Target, Lipocalin-like domain-containing protein from unclassified Desulfobacterales: MKTFKIALFLVLMTILQTGCGTMNNAPGGNVPEDIRRVFVGMWEGEYVDHEGNLLRTWMQNRSEDGTYTIVFFHHTEEGIYKSTQKGKWWIDRHRFYEIAPDVMEEPEIYRFEILSENEIRFRSIVKDYEFIDRRIQDCHDVETI

Starting binder: RAFDFAQFKNPEQALAFSKYFSQQLKEIKKKRAEENDDGSGSISSDEFLEIFEELLDEFEKSQ

A model of the two together, with the target as the first chain:
């Protein structure tokens, strides 16, 4: 019973939020809510350098309120280090922004390509750096192994 | 904030933790959705980190 009320309520909230740019509860940006919503949730990824070395992996949560927490595993010759960043994310038109004030002086800025609801490619606008975030999903996604 | 070593022996253990985390987190979200009408099982950024650290500790003890 309560589950049906929640599902109906969420649908109504989504419909009401599709108008007139009322998506201002996150740091600045003009983007349709249906596009922004794709970025919300839990994501994982990895970065491999140009030589094929796995340098880091991560797991993160991007919240609807425009906050995020990311945990990196850094793969080094001395071992695997863990680090955490917290900050804010937002989208302005076709650019993705994130800032973790404890470690960044200015936002990181990416162009993005939504490959599916479960995969987003990011490319830095200033560095030769790109990666894919993959949505953390049902454990049965690996059924074909 | 100082770096913490993860006690993973190799990259395969890091990947195994990622799978373990995803499974446990999904079950936590399911339980919250059953117990909380307006919460729907959502996990805040602060809750995510707390759960991550707890699961990492449990995973490392099981190795």
């Amino acid at each position: 019973m309560k589950t049906f009320k929640i599902a109906l309520f969420l649908v109504l909230m989504t419909i009401l939020q599709t108008g007139c740019g009322t998506m201002n509860n996150a740091p600045g940006g003009n983007v349709p809510e249906d596009i922004r919503r794709v970025f919300v949730g839990m994501w994982e990824g990895e970065y491999v350098d140009h030589e094929g070395n796995l340098l880091r992996t991560w797991m993160q949560n991007r919240s609807e309120d425009g906050t995020y927490t990311i945990v990196f595993f850094h793969h080094t010759e001395e071992g695997i280090y863990k680090s955490t960043q917290k900050g804010k994310w937002w989208i302005d038109r076709h650019r993705f922004y994130e800032i973790a004030p404890d470690v960044m002086e200015e936002p990181e800025i990416y162009r993005f390509e939504i490959l599916s609801e479960n995969e987003i490619r990011f490319r830095s606008i200033v560095k030769d750096y790109e990666f894919i975030d993959r949505r953390i999903q049902d454990c049965h996604d690996v059924e074909t192994i | 904030r100082a770096f913490d070593f993860a006690q993973f022996k190799n990259p395969e253990q890091a990947l195994a933790f990622s799978k373990y985390f995803s499974q446990q987190l999904k079950e936590i979200k399911k339980k919250r959705a059953e117990e909380n009408d307006d919460g729907s099982g959502s996990i805040s950024s602060d809750e995510f980190l707390e759960i991550f650290e707890e699961l990492l500790d449990e995973f490392e003890k099981s190795q």

All structures and binding effects here are computed rather than measured, so they may be mistaken.

## Step 1: Three smaller side chains or new charges

Problem: In the binder's first helix, Phe21 rests on target Met59 and Ser22 grazes target Ile136 and Gln137. In the second, Leu56 lies against target Lys82. What does Phe21→His + Ser22→Asp + Leu56→Val do?

Solution: The variant is a far poorer predicted binder, with no reliable placement on the target. Giving methionine a polar neighbor may be costly, but any of the edits could be responsible.

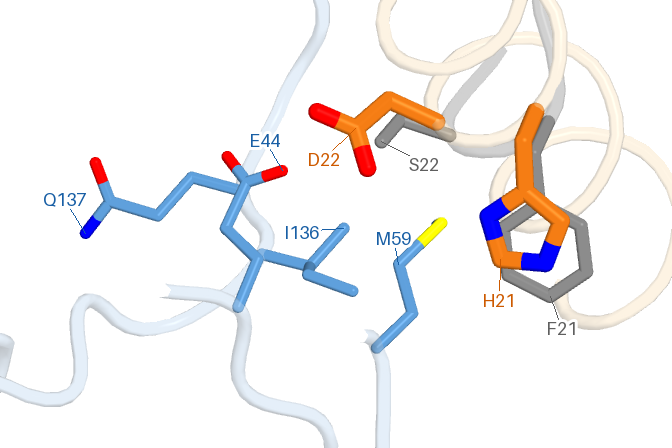
Phe21→His and Ser22→Asp, overlaid on the starting pose near target Glu44, Met59, Ile136 and Gln137, with old side chains gray, new ones orange and target residues blue. Throughout, dashed lines are the polar contacts of just the one model drawn; the text goes by what most predictions agree on, which may be fewer bonds.

## Step 2: A hydroxyl and a methyl

Problem: Binder loop residue Phe5 touches target Gly79, Ile80 and Tyr81. Ser45, in the second helix, hydrogen-bonds to target Ser63 and Thr67. How does Phe5→Tyr + Ser45→Thr fare?

Solution: It gives a poorer predicted binder. Tyr5 finds no lasting contact, and Thr45 sits against target Tyr68 and Thr69 without serine's hydrogen bonds. Threonine's branch may misalign its hydroxyl.

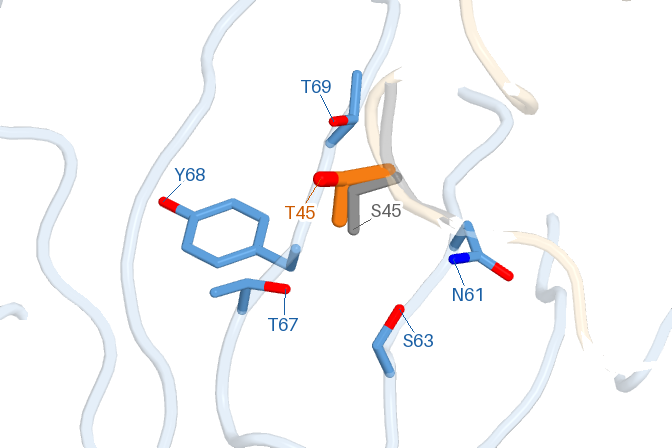
Ser45→Thr beside target Asn61, Ser63, Thr67, Tyr68 and Thr69.

## Step 3: Positions 10, 46 and 48

Problem: The binder's Asn10 brushes target Ile80, and Asp46 forms a salt bridge with target Lys86. Phe48, in the second helix, nestles among target Met42, Met59, Gln60, Asn61 and Thr69. What follows from Asn10→Tyr + Asp46→Glu + Phe48→Leu?

Solution: A far poorer predicted binder results, with no dependable pose. Leucine may underfill the space the ring occupied, though that edit is not tested alone.

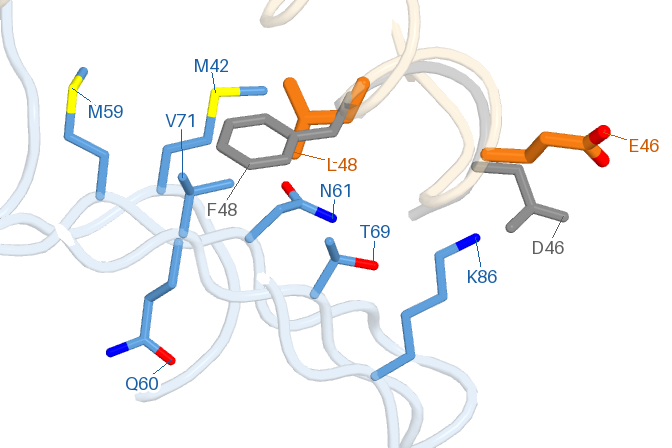
Phe48→Leu and Asp46→Glu, overlaid on the starting pose near target Met42, Met59, Asn61, Thr69 and Lys86.

## Step 4: Aliphatic side chains

Problem: Binder Asn36 lies in a loop with no steady partner, while Leu49, next to Phe48, contacts target Thr69 and Thr84. What about Asn36→Leu + Phe48→Leu + Leu49→Val?

Solution: This too is a far poorer predicted binder that cannot be placed with confidence. The shared Phe48→Leu edit strengthens the suspicion that the ring matters, although valine's shorter reach could contribute.

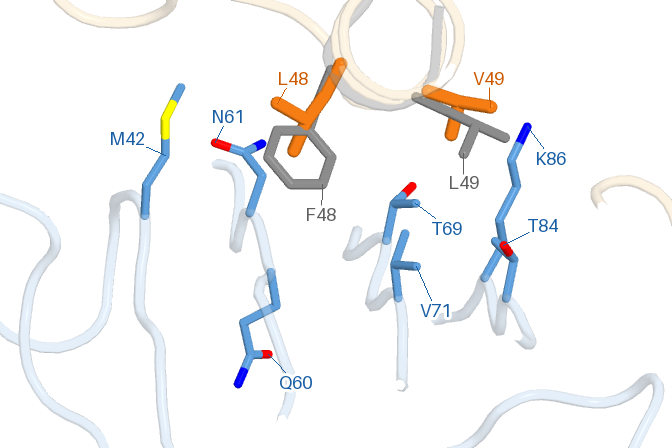
Phe48→Leu and Leu49→Val, overlaid on the starting pose near target Met42, Asn61, Thr69 and Thr84.

## Step 5: Polar exchanges

Problem: Binder loop residue Asp37 has no regular target contact. Ser45 bonds to target Ser63 and Thr67 and, through its backbone, to Thr69. What does Asp37→Ser + Ser45→Asn bring?

Solution: It yields a better predicted binder, which becomes the current lead. Ser37 stays clear of the target. Asn45 keeps the bonds to target Ser63 and Thr67 and also bonds to Asn61 and the Thr69 backbone. An amide both donates and accepts hydrogen bonds, which probably suits this polar patch.

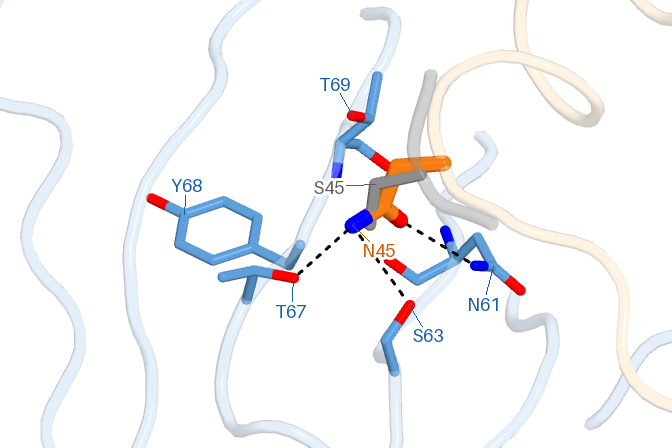
Ser45→Asn among target Asn61, Ser63, Thr67, Tyr68 and Thr69.

## Step 6: The opening loop and first helix

Problem: Binder Asp4 holds target Lys82 by a backbone hydrogen bond and a salt bridge. Phe5 touches target Tyr81, and Phe17 covers target Met59 and Phe73. How does Asp4→Glu + Phe5→Leu + Phe17→Lys compare?

Solution: Against the current lead it is a far poorer predicted binder, with no trustworthy pose. Lys17 is a plausible cause, since it would put a charge on a hydrophobic surface.

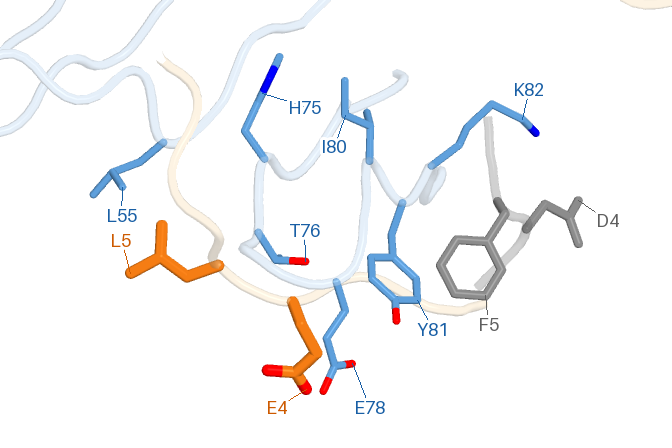
Phe5→Leu and Asp4→Glu, overlaid on the lead's pose near target Ile80, Tyr81 and Lys82.

## Step 7: Neighbors in the first helix

Problem: Binder Leu25 leans on target Met42, and Lys26 on target Asp138. What happens with Leu25→Met + Lys26→Thr?

Solution: The pair makes a better predicted binder and is carried forward. Met25 still touches target Met42, while Thr26 hydrogen-bonds to the backbone of target Asp138. Methionine's flexibility or the new bond may help, even though binder Lys29 loses its salt bridge to that aspartate.

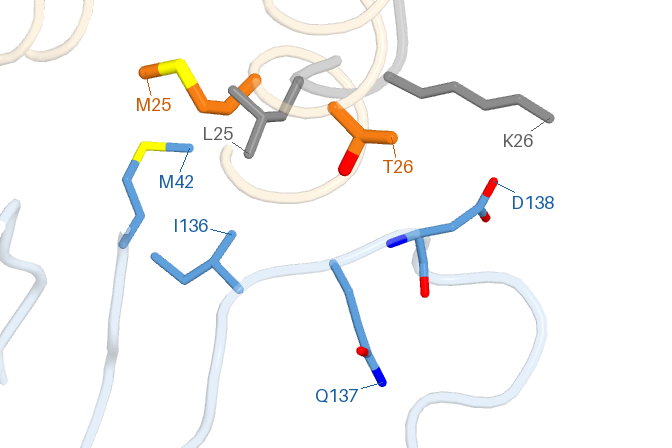
Lys26→Thr and Leu25→Met near target Met42, Ile136, Gln137 and Asp138.

## Step 8: Along the first helix

Problem: Binder Pro11 has no stable contact, Ser18 hydrogen-bonds to target Glu44, and Thr26 to the target's Asp138 backbone. What does Pro11→Ser + Ser18→Met + Thr26→Lys do?

Solution: The current lead passes to this variant, a better predicted binder. Ser11 bonds to target His75, and Met18 spreads over target Thr57, Met59 and Phe73, plausibly extending the hydrophobic interface. Binder Ser22 takes over the bond to target Glu44. The restored Lys26 meets target Gln137 and Asp141, so Thr26 appears dispensable.

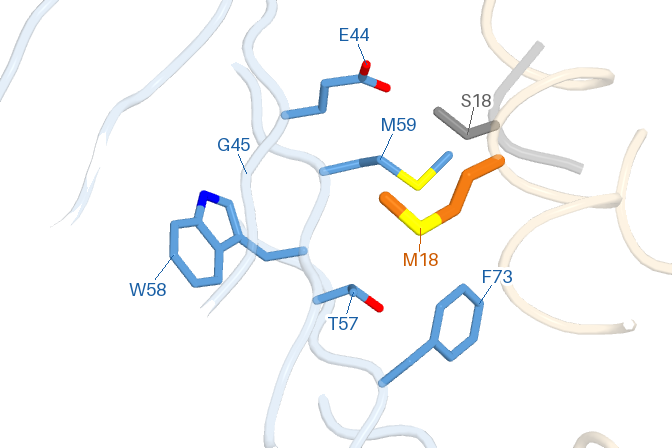
Ser18→Met beside target Glu44, Thr57, Met59 and Phe73.

## Step 9: Positions 6, 8 and 45

Problem: In the binder's opening loop, Ala6 touches target Tyr81, and Phe8 touches target Phe73 and Ile80. Asn45 bonds to target Asn61, Ser63, Thr67 and Thr69. What comes of Ala6→Lys + Phe8→Tyr + Asn45→Tyr?

Solution: The result is a far poorer predicted binder. Lys6 loses touch with the target, and Tyr8 leaves Phe73. Tyr45 lies on target Thr67, Tyr68 and Lys86 without hydrogen bonds, suggesting that bulk is no substitute for a compact polar group here.

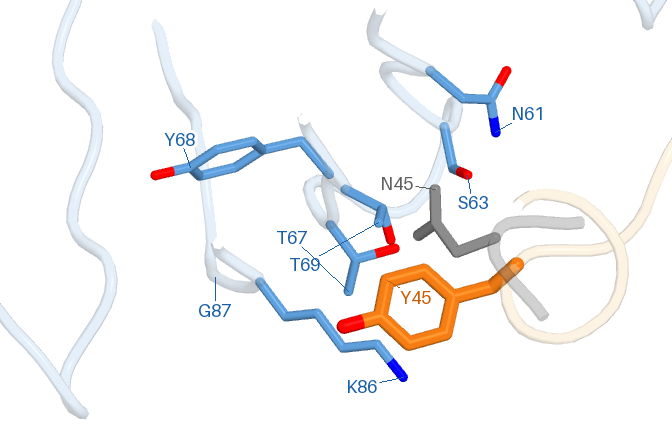
Asn45→Tyr near target Asn61, Ser63, Thr67, Tyr68, Thr69 and Lys86.

## Step 10: Larger rings

Problem: Binder Leu15 skims target Leu54 and Thr57, Phe48 sits between target Met42, Met59 and Thr69, and Glu53 pairs with target Lys82. How does Leu15→Trp + Phe48→Tyr + Glu53→Trp turn out?

Solution: It is a poorer predicted binder, although both tryptophans find target surface. The salt bridge disappears, and Tyr48 bonds to the backbone of target Met59 and Gln60 but leaves Thr69. Its hydroxyl may pull the ring out of a better fit.

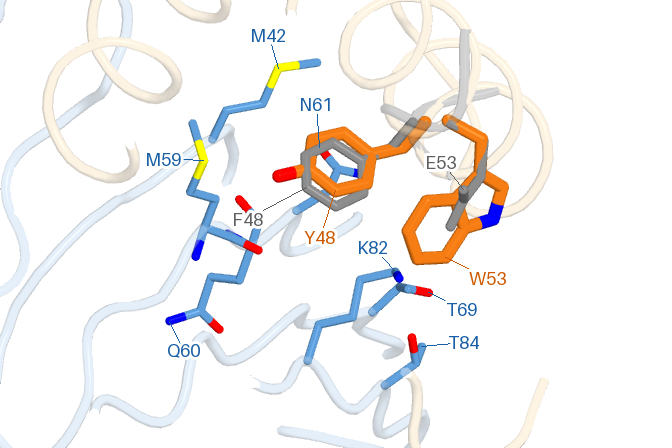
Phe48→Tyr and Glu53→Trp near target Met42, Met59, Gln60, Thr69 and Lys82.

## Step 11: Moving the aromatics

Problem: Binder Phe8 lies on target Phe73 and Ile80, Ser11 bonds to target His75, and Phe21 contacts target Met59 and Ile136. What does Phe8→Ile + Ser11→Trp + Phe21→Ile change?

Solution: Again we get a poorer predicted binder. Ile8 loses target Phe73 and Ile21 loses target Ile136, perhaps because isoleucine covers less surface than a ring. Trp11 trades the hydrogen bond for packing against target Asn53, Leu54 and His75.

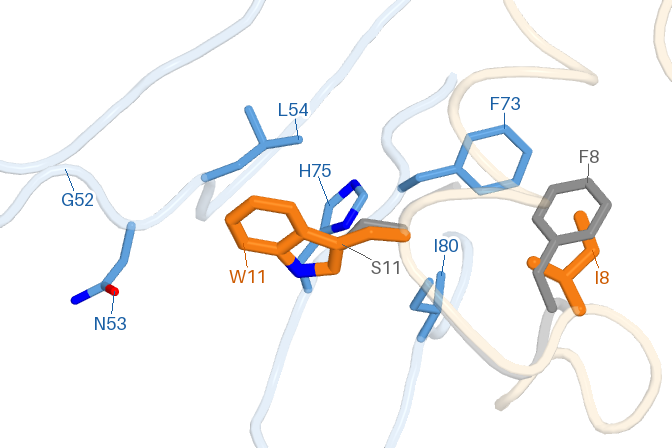
Ser11→Trp and Phe8→Ile near target Asn53, Leu54, Phe73, His75 and Ile80.

## Step 12: Positions 5, 7 and 29

Problem: Binder Phe5 now only grazes target Tyr81, and Gln7 makes a backbone bond with target Ile80. Lys29, in the first helix, touches target Met42 and Gln137. What about Phe5→Lys + Gln7→Pro + Lys29→Met?

Solution: This better predicted binder becomes the current lead. Lys5 rests on target Tyr81, and uncharged Met29 on target Ile136 and Gln137. Pro7 makes no lasting contact, but binder Phe3 gains target His74 and Ser83, and Asp4 regains its backbone bond to target Lys82. Proline may stiffen the loop helpfully, though credit cannot be divided.

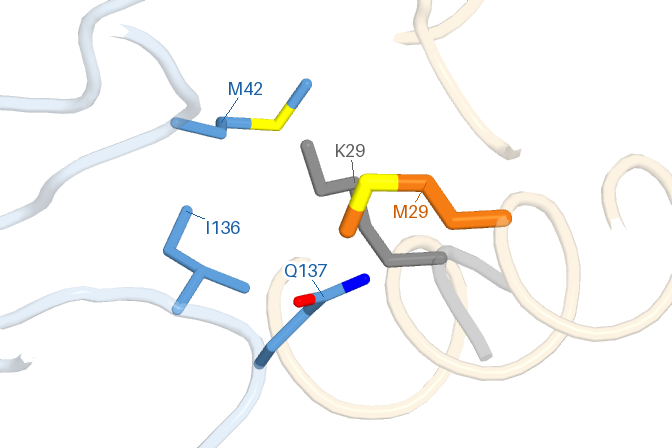
Lys29→Met beside target Met42, Ile136 and Gln137.

## Step 13: Redistributing charge

Problem: Binder Met18 covers target Thr57, Met59 and Phe73, Lys26 touches target Gln137, and Glu53 pairs with target Lys82. Where does Met18→Arg + Lys26→Tyr + Glu53→Asp lead?

Solution: Predicted binding is about the same, and the current lead stays. Arg18 gains a salt bridge to target Glu46 but approaches the like charge of target Arg134. Tyr26 adds target Asp138, while the shorter Asp53 loses its partner. Gains and losses may cancel.

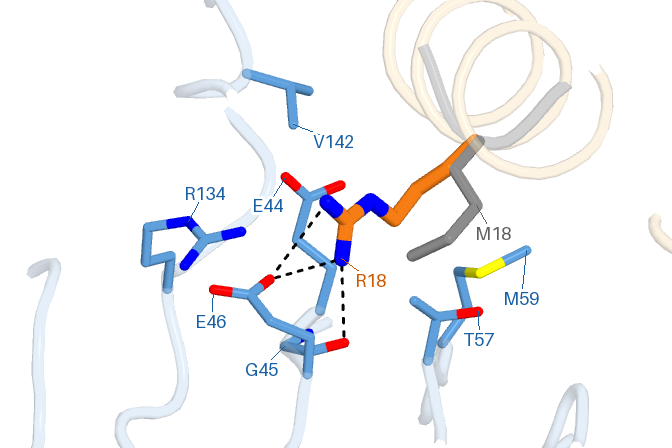
Met18→Arg near target Glu44, Gly45, Glu46, Met59 and Arg134.

## Step 14: Positions 4, 26 and 52

Problem: Binder Asp4 bonds to the backbone of target Lys82, and Lys26 touches target Gln137. Phe52, in the second helix, spans target Met59, Val71, Phe73 and Lys82. What does Asp4→Trp + Lys26→His + Phe52→Leu do?

Solution: It is neither a better nor a poorer predicted binder, and is not kept. Trp4 preserves the backbone bond, which needs no particular side chain, and His26 bonds to the target's Gln137 backbone. Leu52 retains target Met59 and Val71, which may suffice.

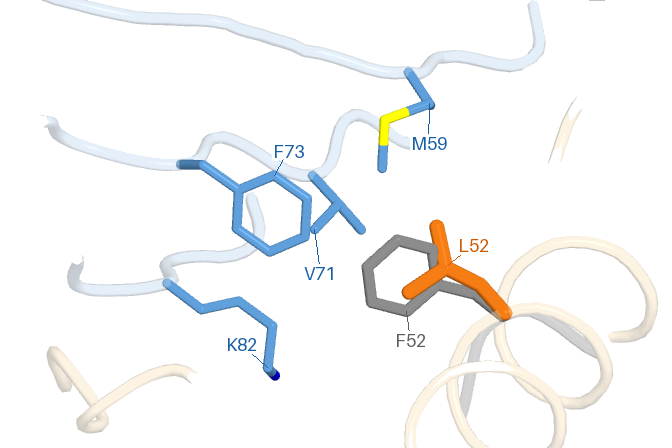
Phe52→Leu beside target Met59, Val71, Phe73 and Lys82.

## Step 15: Loop positions

Problem: Binder Arg1 and Ser44 lightly touch target Val103 and Asn61, respectively, while Phe3 contacts target His74, Tyr81 and Ser83. How does Arg1→Met + Phe3→Thr + Ser44→His fare?

Solution: Predicted binding hardly moves, leaving the current lead in place. Thr3 keeps only target Tyr81, but Met1 settles on target Ser83 and Val103, possibly compensating. His44 remains marginal.

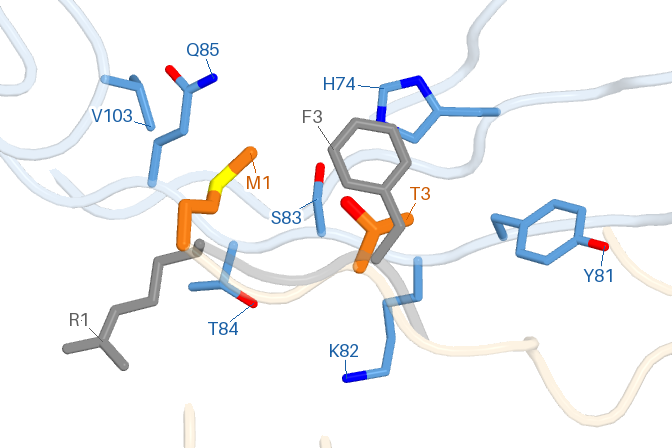
Phe3→Thr and Arg1→Met near target His74, Tyr81, Ser83 and Val103.

## Step 16: Positions 1, 26 and 52

Problem: Binder Arg1 brushes target Val103, Lys26 touches target Gln137, and Phe52 sits over target Met59, Val71, Phe73 and Lys82. What results from Arg1→Lys + Lys26→Ile + Phe52→Trp?

Solution: The variant is a comparable predicted binder and is not adopted. Lys1 has no steady contact, Ile26 lies along target Ile136 to Asp138, and Trp52 keeps its predecessor's partners except Lys82. Position 52 seems to accept hydrophobic side chains of varied size.

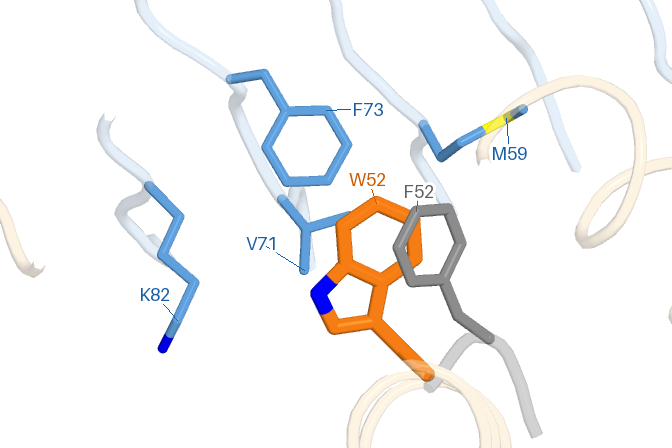
Phe52→Trp beside target Met59, Val71, Phe73 and Lys82.

## What the predictions favor

The best design comes from step 12 and is a far better predicted binder than the start, with a confidently modelled interface. It carries Phe5→Lys + Gln7→Pro + Pro11→Ser + Ser18→Met + Leu25→Met + Lys29→Met + Asp37→Ser + Ser45→Asn.

Final binder: RAFDKAPFKNSEQALAFMKYFSQQMKEIMKKRAEENSDGSGSISNDEFLEIFEELLDEFEKSQ

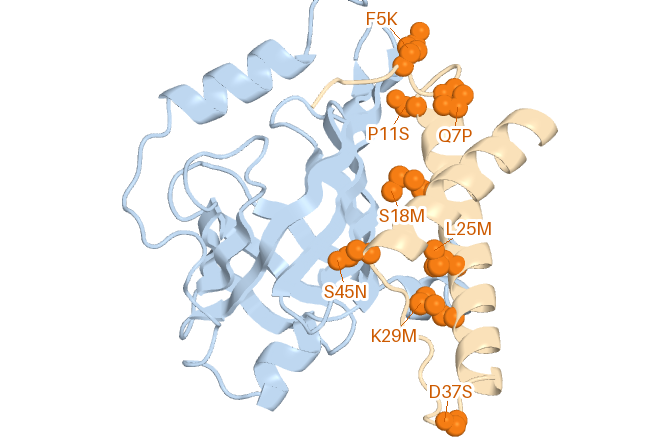
The final complex, with the target pale blue, the binder pale orange and side chains that differ from the start as orange spheres.

Because edits always come in groups, each preference is an inference. The predictions favor hydrophobic cover over target Met42, Met59, Val71 and Phe73, supplied by phenylalanines at binder positions 8, 17, 21 and 48 and a hydrophobic residue at 52. Methionine suits binder positions 18, 25 and 29, though arginine is tolerated at 18.

Binder position 45 is best served by asparagine, bonding with target Asn61, Ser63, Thr67 and Thr69. The opening loop favors backbone pairing with target Ile80 and Lys82, and Ser11 offers a bond to target His75. Binder positions 1, 4 and 26 appear permissive.

The changes to avoid are those found in poorer predicted binders: threonine or tyrosine at binder position 45, leucine or tyrosine at 48, a charge at 17, and replacement of the phenylalanines at 8 and 21.